# Fitting a minibinder to a bacterial immunity protein

A surface that mixes charged side chains, nonpolar patches and exposed backbone poses a difficult chemical problem. A binder must cover the nonpolar groups while giving the polar ones partners to replace the water they lose. The site considered here, on immunity protein 35 of a polymorphic toxin system from Actinomadura, was such a surface, combining an acidic helix, partly hydrophobic strands and loops rich in glycine or proline.

Target sequence: MIELPHSGLSVPHTDLHVISLREAMHSYGVSFTAVLAVGQRVVGVAENDGRGGPTIFQPGAGNVFTWRDMEAFAAQCRHGGEPVDVGGLLDCLVDEYDLARRLATAAELGRTLIRAVVMDRYPTNVVEVDPPATDAQRAALIAHLADVPVPDGARWEIWDGHRWSPLTSQTP

Starting 66-residue minibinder: GIPLSRFIVRNLLFKLDPELKAKVPKGEIKTVDVSVSLNGKEKYFRMIVEHTEDGDPLVDDIEQLN

Predicted starting complex, target first:
């Protein structure tokens, strides 16, 4: 089993993945379409209309990777040690792609990302920041995060170039 | 940068009010008020929710009240 670095999804292999993502912002949420591939072969899309429903798999033509194949893959996955359904699987694969893409863009500007994580596994607010080089800079950053609205019990993490680590001194 | 999260609406619907289906019968559109505690402060949201005949309740609009 392999744990994906951004979503925390545990997968049997990494061949199934997102290769592109289009988003649209609405007053009520974010809709998206993500193109899915197995290895080098496009197998369909993941779609969400941003209205609170589950992310849906839309298979491509030719029975290359069916709904049954997607369900079988999801059954082998875990997220925070818990089972996932197809919608939860697809959400994690989209998050994995999106965070990797955002980190690459931030890195071009010498910046990194911080994020709030809910229930030890659901990233929410993602913020691009200058990496703190000193304890004073880190403390100032933490102080500014008090104004960012996050659910109670959320934990802030920072990407250090290799992994997400706690931004605050709180230990789980 | 402004935080961007594709999951904020999902969290408001599924984790904050799991009984949403009972509040909006199938085939109806209703205004539903929900609350969430953010940084220890109760925040109130007003949603327009459509419960389609064949699916789950969907959010058509959301407004923060405080």
């Amino acid at each position: 089993m392999i744990e994906l670095p951004h979503s925390g999804l545990s997968v049997p292999h990494t061949d199934l993945h997102v290769i592109s993502l289009r988003e649209a912002m609405h007053s009520y949420g974010v809709s998206f379409t993500a193109v899915l591939a197995v290895g080098q072969r496009v197998v369909g899309v993941a779609e969400n209309d941003g209205r609170g429903g589950p992310t849906i798999f839309q298979p491509g033509a030719g029975n290359v990777f069916t709904w049954r194949d997607m369900e079988a893959f999801a059954a082998q996955c875990r997220h925070g040690g818990e089972p996932v359904d197809v919608g939860g699987l697809l959400d994690c694969l989209v998050d994995e792609y999106d965070l990797a893409r955002r980190l690459a863009t931030a890195a071009e500007l010498g910046r990194t990302l911080i994020r709030a994580v809910v229930m030890d596994r659901y990233p929410t607010n993602v913020v691009e920041v200058d990496p703190p080089a000193t304890d004073a800079q880190r403390a100032a950053l933490i102080a500014h995060l008090a104004d960012v609205p996050v659910p109670d019990g959320a934990r802030w993490e920072i990407w250090d170039g290799h992994r997400w680590s706690p931004l605050t001194s709180q230990t789980p | 940068g402004i935080p961007l999260s594709r999951f904020i609406v999902r969290n408001l619907l599924f984790k904050l009010d799991p009984e949403l289906k009972a509040k909006v019968p199938k085939g109806e559109i209703k205004t539903v008020d929900v609350s969430v505690s953010l940084n220890g402060k109760e925040k109130y949201f007003r949603m327009i929710v459509e419960h389609t005949e064949d699916g789950d309740p969907l959010v058509d609009d959301i407004e923060q009240l405080n």

All structures and binding effects described here were computed, and none was measured.

In the starting model, the binder met the target mainly through its helix, its first and third strands, and the loop after the first strand. Each mutant was made from the best design so far, called the reference, and compared with it. All mutations were in the binder.

## L4I

Binder Leu4, in the loop before the helix, grazed target Met25 and Thr124. Changing it to isoleucine had an essentially neutral predicted effect, and the starting design remained the reference. Ile4 made only marginal contacts, with target Met25, Ser27, Gly29 and Val30, suggesting that neither isomer fitted closely enough for its branching to matter.

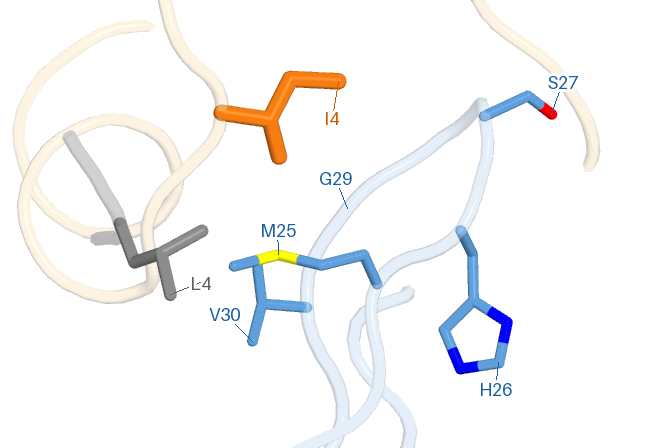
L4I is shown with the old binder overlaid on the new pose, the old side chain gray, the new one orange, and target Met25, His26, Ser27, Gly29 and Val30 blue. These views use one predicted model apiece and draw its polar contacts as dashes; some don't hold up in repeat predictions, and the text doesn't count them.

## K15L

Lys15, on the binder helix, had no persistent target contact. Its replacement by leucine was favored by the calculation, and K15L entered the reference. Leu15 rested against target Pro151, whose nonpolar ring probably suited a hydrocarbon better than a flexible, charged side chain.

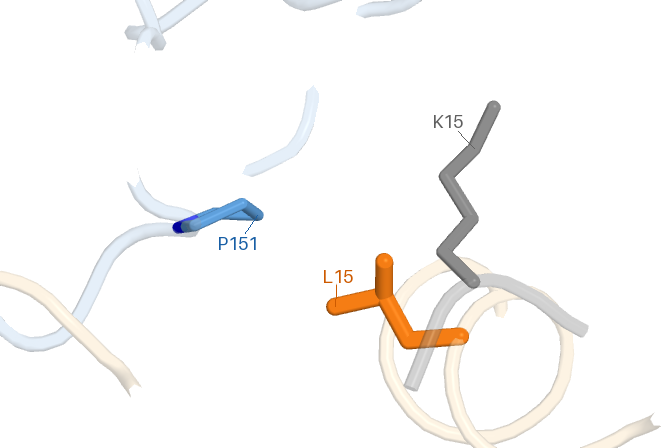
K15L is shown beside target Pro151, with the old binder overlaid on the new pose.

## R6G

Binder Arg6 reached from the helix to form salt bridges with target Glu23, Asp95 and Asp98 while lying against Val30 and Phe32. The predicted effect of glycine was strongly negative, and the mutant could not be placed reliably on the target. Deleting the side chain presumably sacrificed both charge pairing and packing, and glycine may also have loosened the helix.

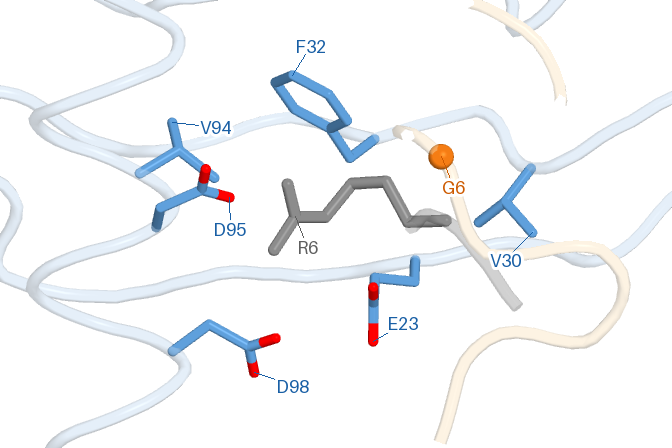
R6G is shown with target Glu23, Val30, Phe32, Asp95 and Asp98.

## L4F and D56Q

Binder Leu4 lightly touched target Met25 and His26, while Asp56, in the binder's third strand, brushed target Pro54. The double mutant was strongly disfavored. Phe4 remained peripheral, Gln56 settled against target Gly53 and Pro54, and binder Phe7 and Ile8 lost their respective contacts with target Leu99 and Asn125. A disturbance of the helix contacts may have been responsible, but the mutations' effects could not be separated.

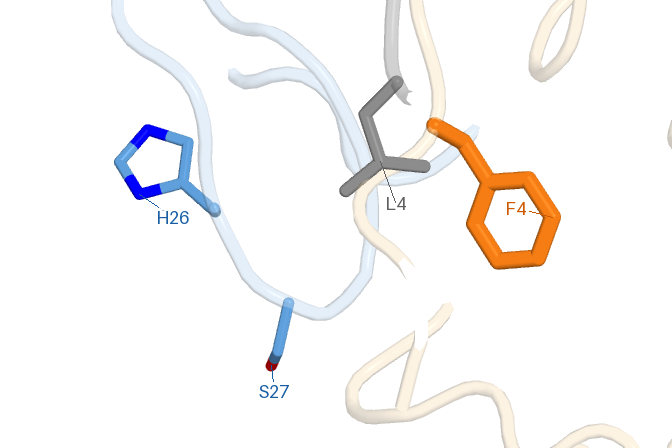
L4F is shown beside target His26 and Ser27.

## S5N, F14K and N39S

Binder Ser5, just before the helix, grazed target Val30, and the helix's Phe14 lay against target Met119. In the loop after the first strand, binder Asn39 hydrogen-bonded to the backbone of target Leu145, Ala146, Val148 and Val150. The combined predicted effect was about neutral, so the reference stood.

Asn5 stayed marginal, Lys14 leaned on target Tyr122, and Ser39 bonded to the backbone of target Val148 and Val150. A small, neutral hydrogen-bond donor apparently could do much of the asparagine's work.

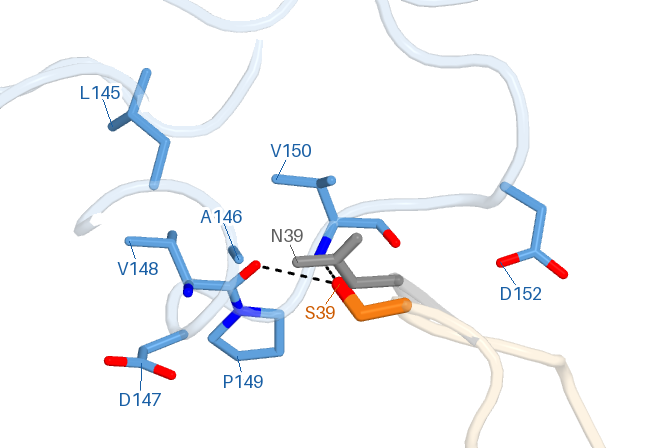
N39S is shown with target Leu145 through Val150 and Asp152.

## L13M, L38F and V59L

Leu13 of the binder helix skimmed the target loop from Gly50 to Gly52. Leu38, in the first binder strand, covered target Pro149, Val150 and Pro151, while Val59, in the third, touched target Tyr28 and hydrogen-bonded through its backbone to Arg51. The calculation favored this mutant, and all three mutations were carried forward.

Met13 now lay against target Gly52, Phe38 covered the same proline-rich stretch, and Leu59 added packing against target Arg51 while keeping the backbone bonds. Binder Asn11 and Ser37 also gained hydrogen bonds to target Thr124 and Asp152, respectively. Fuller nonpolar coverage was a plausible cause, although no single mutation could be credited.

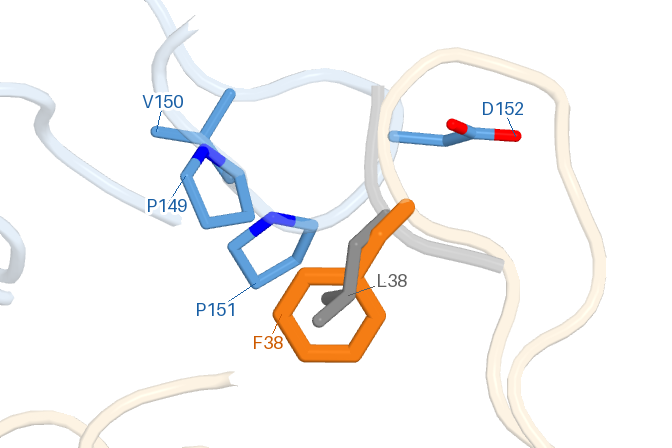
L38F is shown with target Pro149, Val150, Pro151 and Asp152.

## N39D

In the new reference, binder Asn39 hydrogen-bonded to target Val148, Val150 and Asp152. Exchanging its amide for a carboxylate had a large negative predicted effect. Asp39 held no lasting contact, and binder Ser37 lost its backbone pairing with target Asp152. Aspartate resembles asparagine in shape, but its charged side chain cannot donate hydrogen bonds to backbone carbonyls, and it may also have repelled target Asp152.

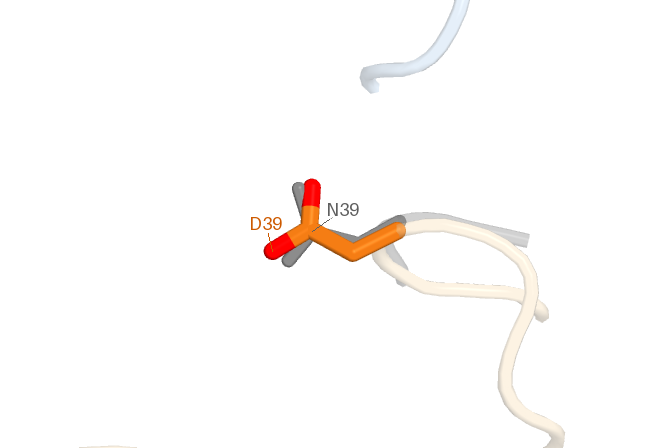
N39D is shown with the old binder overlaid on the new pose and no target residue near enough to draw.

## F38A and H51Y

Binder Phe38 covered target Pro149 through Pro151, whereas His51, in the second binder strand, had no regular partner. Together the mutations were heavily disfavored, leaving no dependable model of the complex. Loss of the aromatic cover was the likelier cause, though a contribution from Tyr51 could not be excluded.

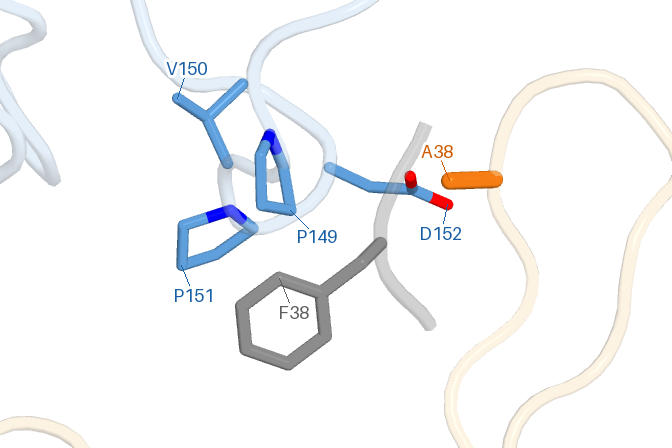
F38A is overlaid on the reference pose beside target Pro149 through Asp152.

## M13E

Binder Met13 lay against target Gly52. With glutamate in its place, the predicted effect was sharply negative and the binding geometry became uncertain. Glycine offers no countercharge, so a carboxylate pressed against it would probably shed water without compensation.

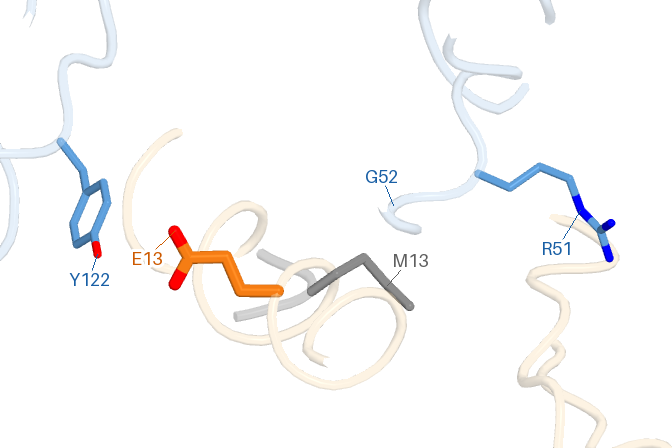
M13E is overlaid on the reference pose with target Arg51, Gly52 and Tyr122.

## M13Y and N39V

This mutant altered both binder Met13, the partner of target Gly52, and binder Asn39, which bonded to the target loop around Val150. It was strongly disfavored, and no clear pose emerged. Valine's side chain cannot form hydrogen bonds, and tyrosine may have been too bulky beside the glycine; either could have accounted for the result.

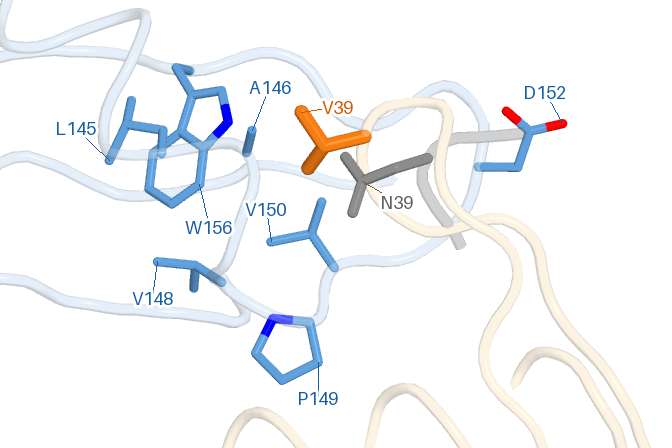
N39V is shown with target Leu145, Ala146, Val148, Val150 and Asp152.

## I8T, G40V and D60L

Ile8 of the binder helix brushed target Thr124 and Asn125, the backbone of binder loop residue Gly40 bonded to target Asp152, and Asp60 of the third binder strand formed a salt bridge with target Arg51. The predicted effect was strongly negative, with no trustworthy placement of the binder. Leucine could not preserve the charge pair, and valine may have strained a turn suited to glycine, but the individual costs were unresolved.

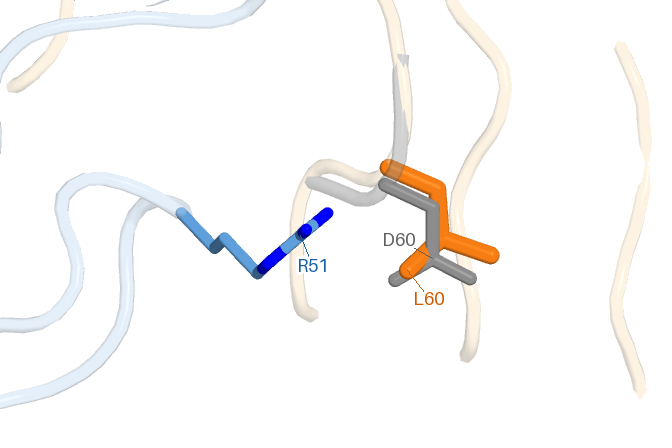
D60L is shown beside target Arg51.

## F38I and I62L

Binder Phe38 rested on target Pro149 through Pro151, and Ile62, in the third binder strand, on target Tyr28. The calculation disfavored this pair of mutations by a wide margin. The pose shifted: Leu62 kept its partner and gained a backbone bond to target Ser27, but Ile38 disengaged, and binder Asn11 and Met13 lost contacts. Since both leucine and phenylalanine had reached the prolines, isoleucine's branching near the backbone may have been at fault, although it was not tested alone.

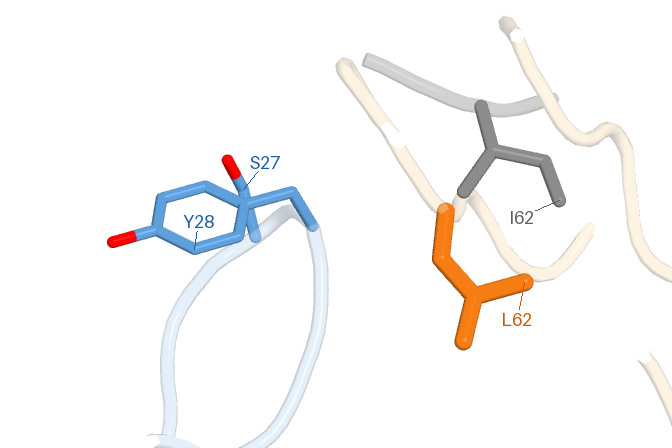
I62L is shown with target Ser27 and Tyr28.

## I2P, R6K and L59H

Near the binder's amino terminus, Ile2 touched target Pro149. Binder Arg6 engaged the target's acidic cluster, and binder Leu59 lay against target Tyr28 and Arg51. Mutating all three had a large negative predicted effect and left the pose undetermined. Lysine retained the charge but lacked arginine's broad hydrogen-bonding group, one possible explanation alongside the proline's rigidity and the histidine's polarity.

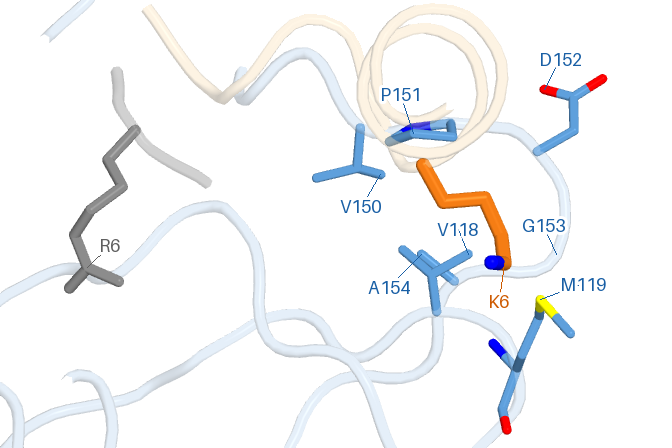
R6K is overlaid on the reference pose, with target Val118, Met119 and Val150 through Ala154 drawn.

## L4Q and L59Y

Binder Leu4 and Leu59 both contacted target Tyr28 in the reference, and Leu59 also met target Arg51. Glutamine and tyrosine at these positions were strongly disfavored, and the calculation settled on no reliable arrangement. Added polarity at one position or added bulk at the other may have spoiled the packing around the target's ring.

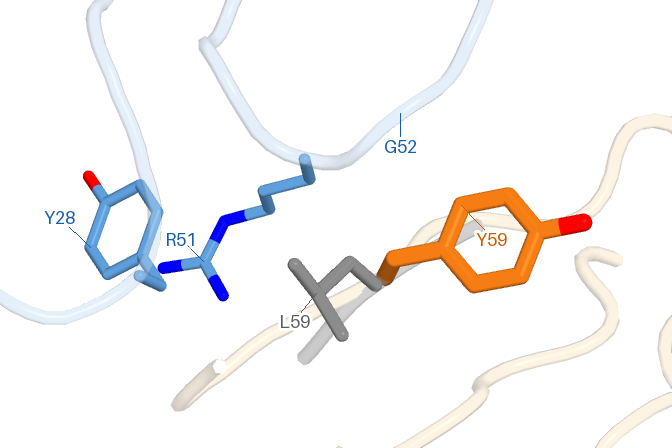
L59Y is shown with target Tyr28, Arg51 and Gly52.

## L4F and N11R

Binder Leu4 contacted target Tyr28, while Asn11, on the binder helix, hydrogen-bonded to target Thr124 and the backbone of Pro123. The predicted effect was strongly positive, and the double mutant became the reference.

Phe4 only skimmed target Ser27 through Val30, but Arg11 stretched across target Val118, Thr124 and Pro151. Binder Ile8 gained contact with that proline as binder Leu15 lost it. Arg11 formed no salt bridge, so any benefit from it probably came from the packing of its long side chain, although its share was not separated from that of Phe4.

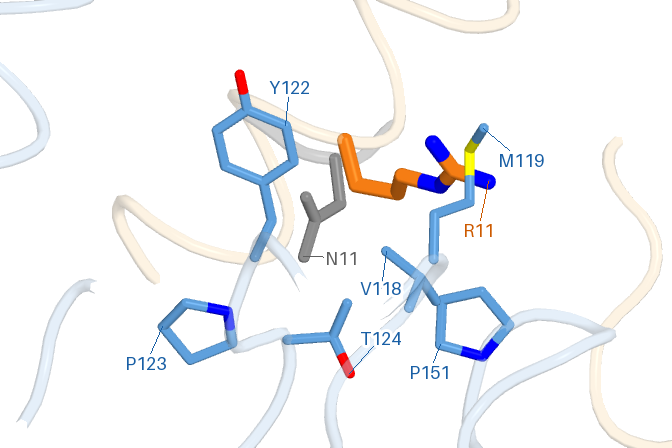
N11R is shown with target Val118, Pro123, Thr124 and Pro151.

## R11Y

Binder Arg11, spanning target Val118, Thr124 and Pro151, was next replaced by tyrosine. The calculation was roughly indifferent, and arginine was retained. Tyr11 covered the same residues, supporting the inference that reach and packing surface mattered more here than charge.

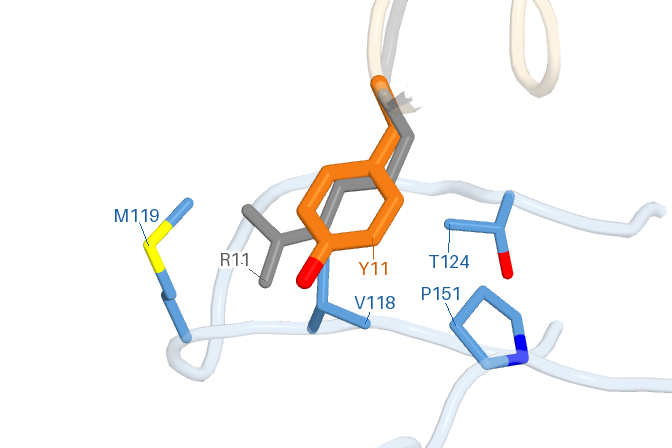
R11Y is shown with target Val118, Met119, Thr124 and Pro151.

## L59Y

Binder Leu59 held target Arg51 through packing and backbone hydrogen bonds. Tyrosine, now introduced alone, was heavily disfavored. Yet Tyr59 kept those interactions, touched target Tyr28 and Gly52, and bonded to the backbone of Gly50. Some packing was lost elsewhere, including that of binder Ile8 against target Pro151, but the contacts did not clearly explain so large a penalty.

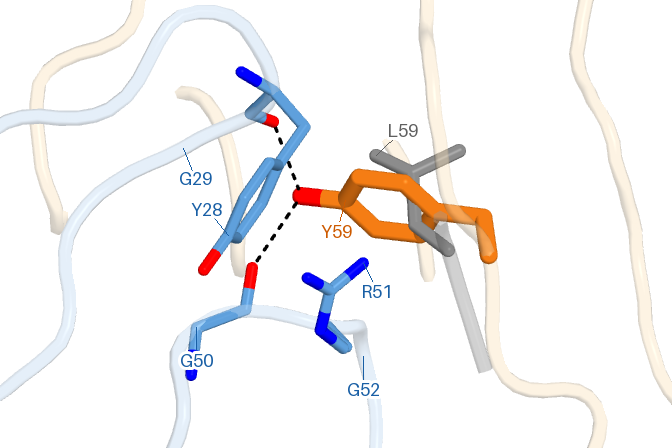
L59Y is shown with target Tyr28, Gly29, Gly50, Arg51 and Gly52.

## S5E

Binder Ser5 made glancing contact with target Val30 and Thr124. For glutamate, the predicted effect was strongly negative. Glu5 nevertheless formed a salt bridge with target Arg102, while binder Ile2 and Arg11 lost their respective contacts with target Pro149 and Pro151. The new charge pair may have come at the expense of the fit against the proline-rich loop.

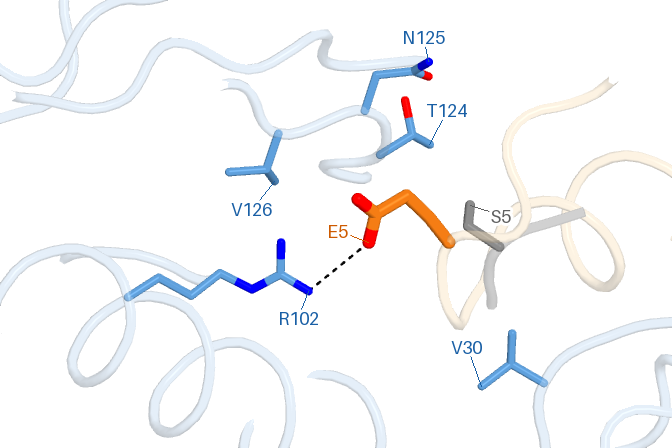
S5E is shown with target Val30, Arg102 and Thr124 through Val126.

## S5N, D56Q and Q64N

Binder Ser5 grazed target Val30 and Thr124, binder Asp56 grazed target Pro54, and Gln64, late in the third binder strand, had no consistent contact. The calculation strongly disfavored the combination. None of the new side chains engaged the target closely, but binder Ile8 and Arg11 both parted from target Pro151. That loss may have mattered, though the contacts did not reveal which mutation caused it.

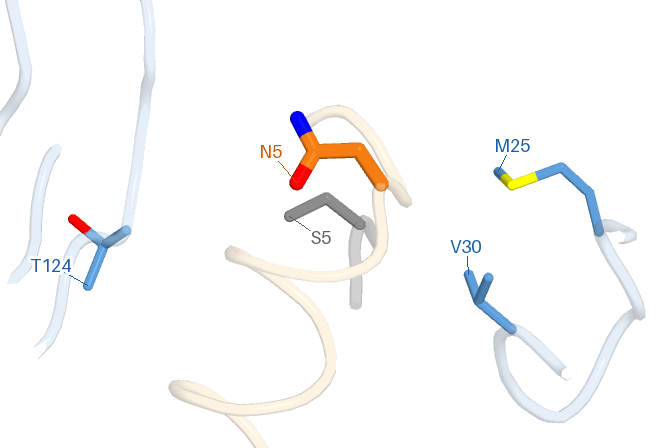
S5N is shown with target Met25, Val30 and Thr124.

## The resulting design

The best design overall carried L4F, N11R, L13M, K15L, L38F and V59L. The calculation strongly favored it over the start and modelled its interface with confidence.

Final sequence: GIPFSRFIVRRLMFLLDPELKAKVPKGEIKTVDVSVSFNGKEKYFRMIVEHTEDGDPLLDDIEQLN

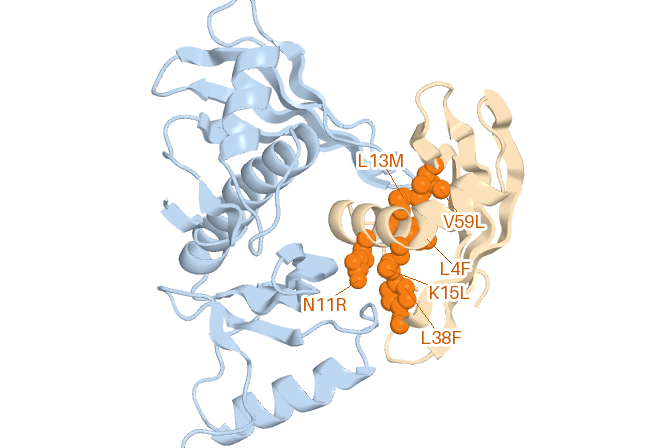
The final complex is shown with the target pale blue, the binder pale orange and the side chains that differ from the start as orange spheres.

## What the target asked of a binder

On the binder helix, the predictions favored arginine at position 6, facing target Glu23, Asp95 and Asp98. They also favored a large side chain at 11, arginine or tyrosine, across target Val118, Thr124 and Pro151, a flexible nonpolar one at 13 against target Gly52, and leucine over lysine at 15.

At the target's proline-rich loop, the favored designs placed binder Phe38 over the rings and a small, neutral hydrogen-bond donor at 39, followed by glycine. Around target Arg51, they combined the backbone bonds and aliphatic packing of binder Leu59 with salt bridges from binder Glu50 and Asp60.

The predictions argued against removing the side chain at binder position 6, placing a carboxylate at 5, 13 or 39, and enlarging 59 to tyrosine. Alanine or isoleucine at 38 and glutamine at 56 were also suspect, although they appeared only in combinations. An added salt bridge or hydrogen bond was no guarantee of better predicted binding, particularly when packing against the target's prolines was lost along with it.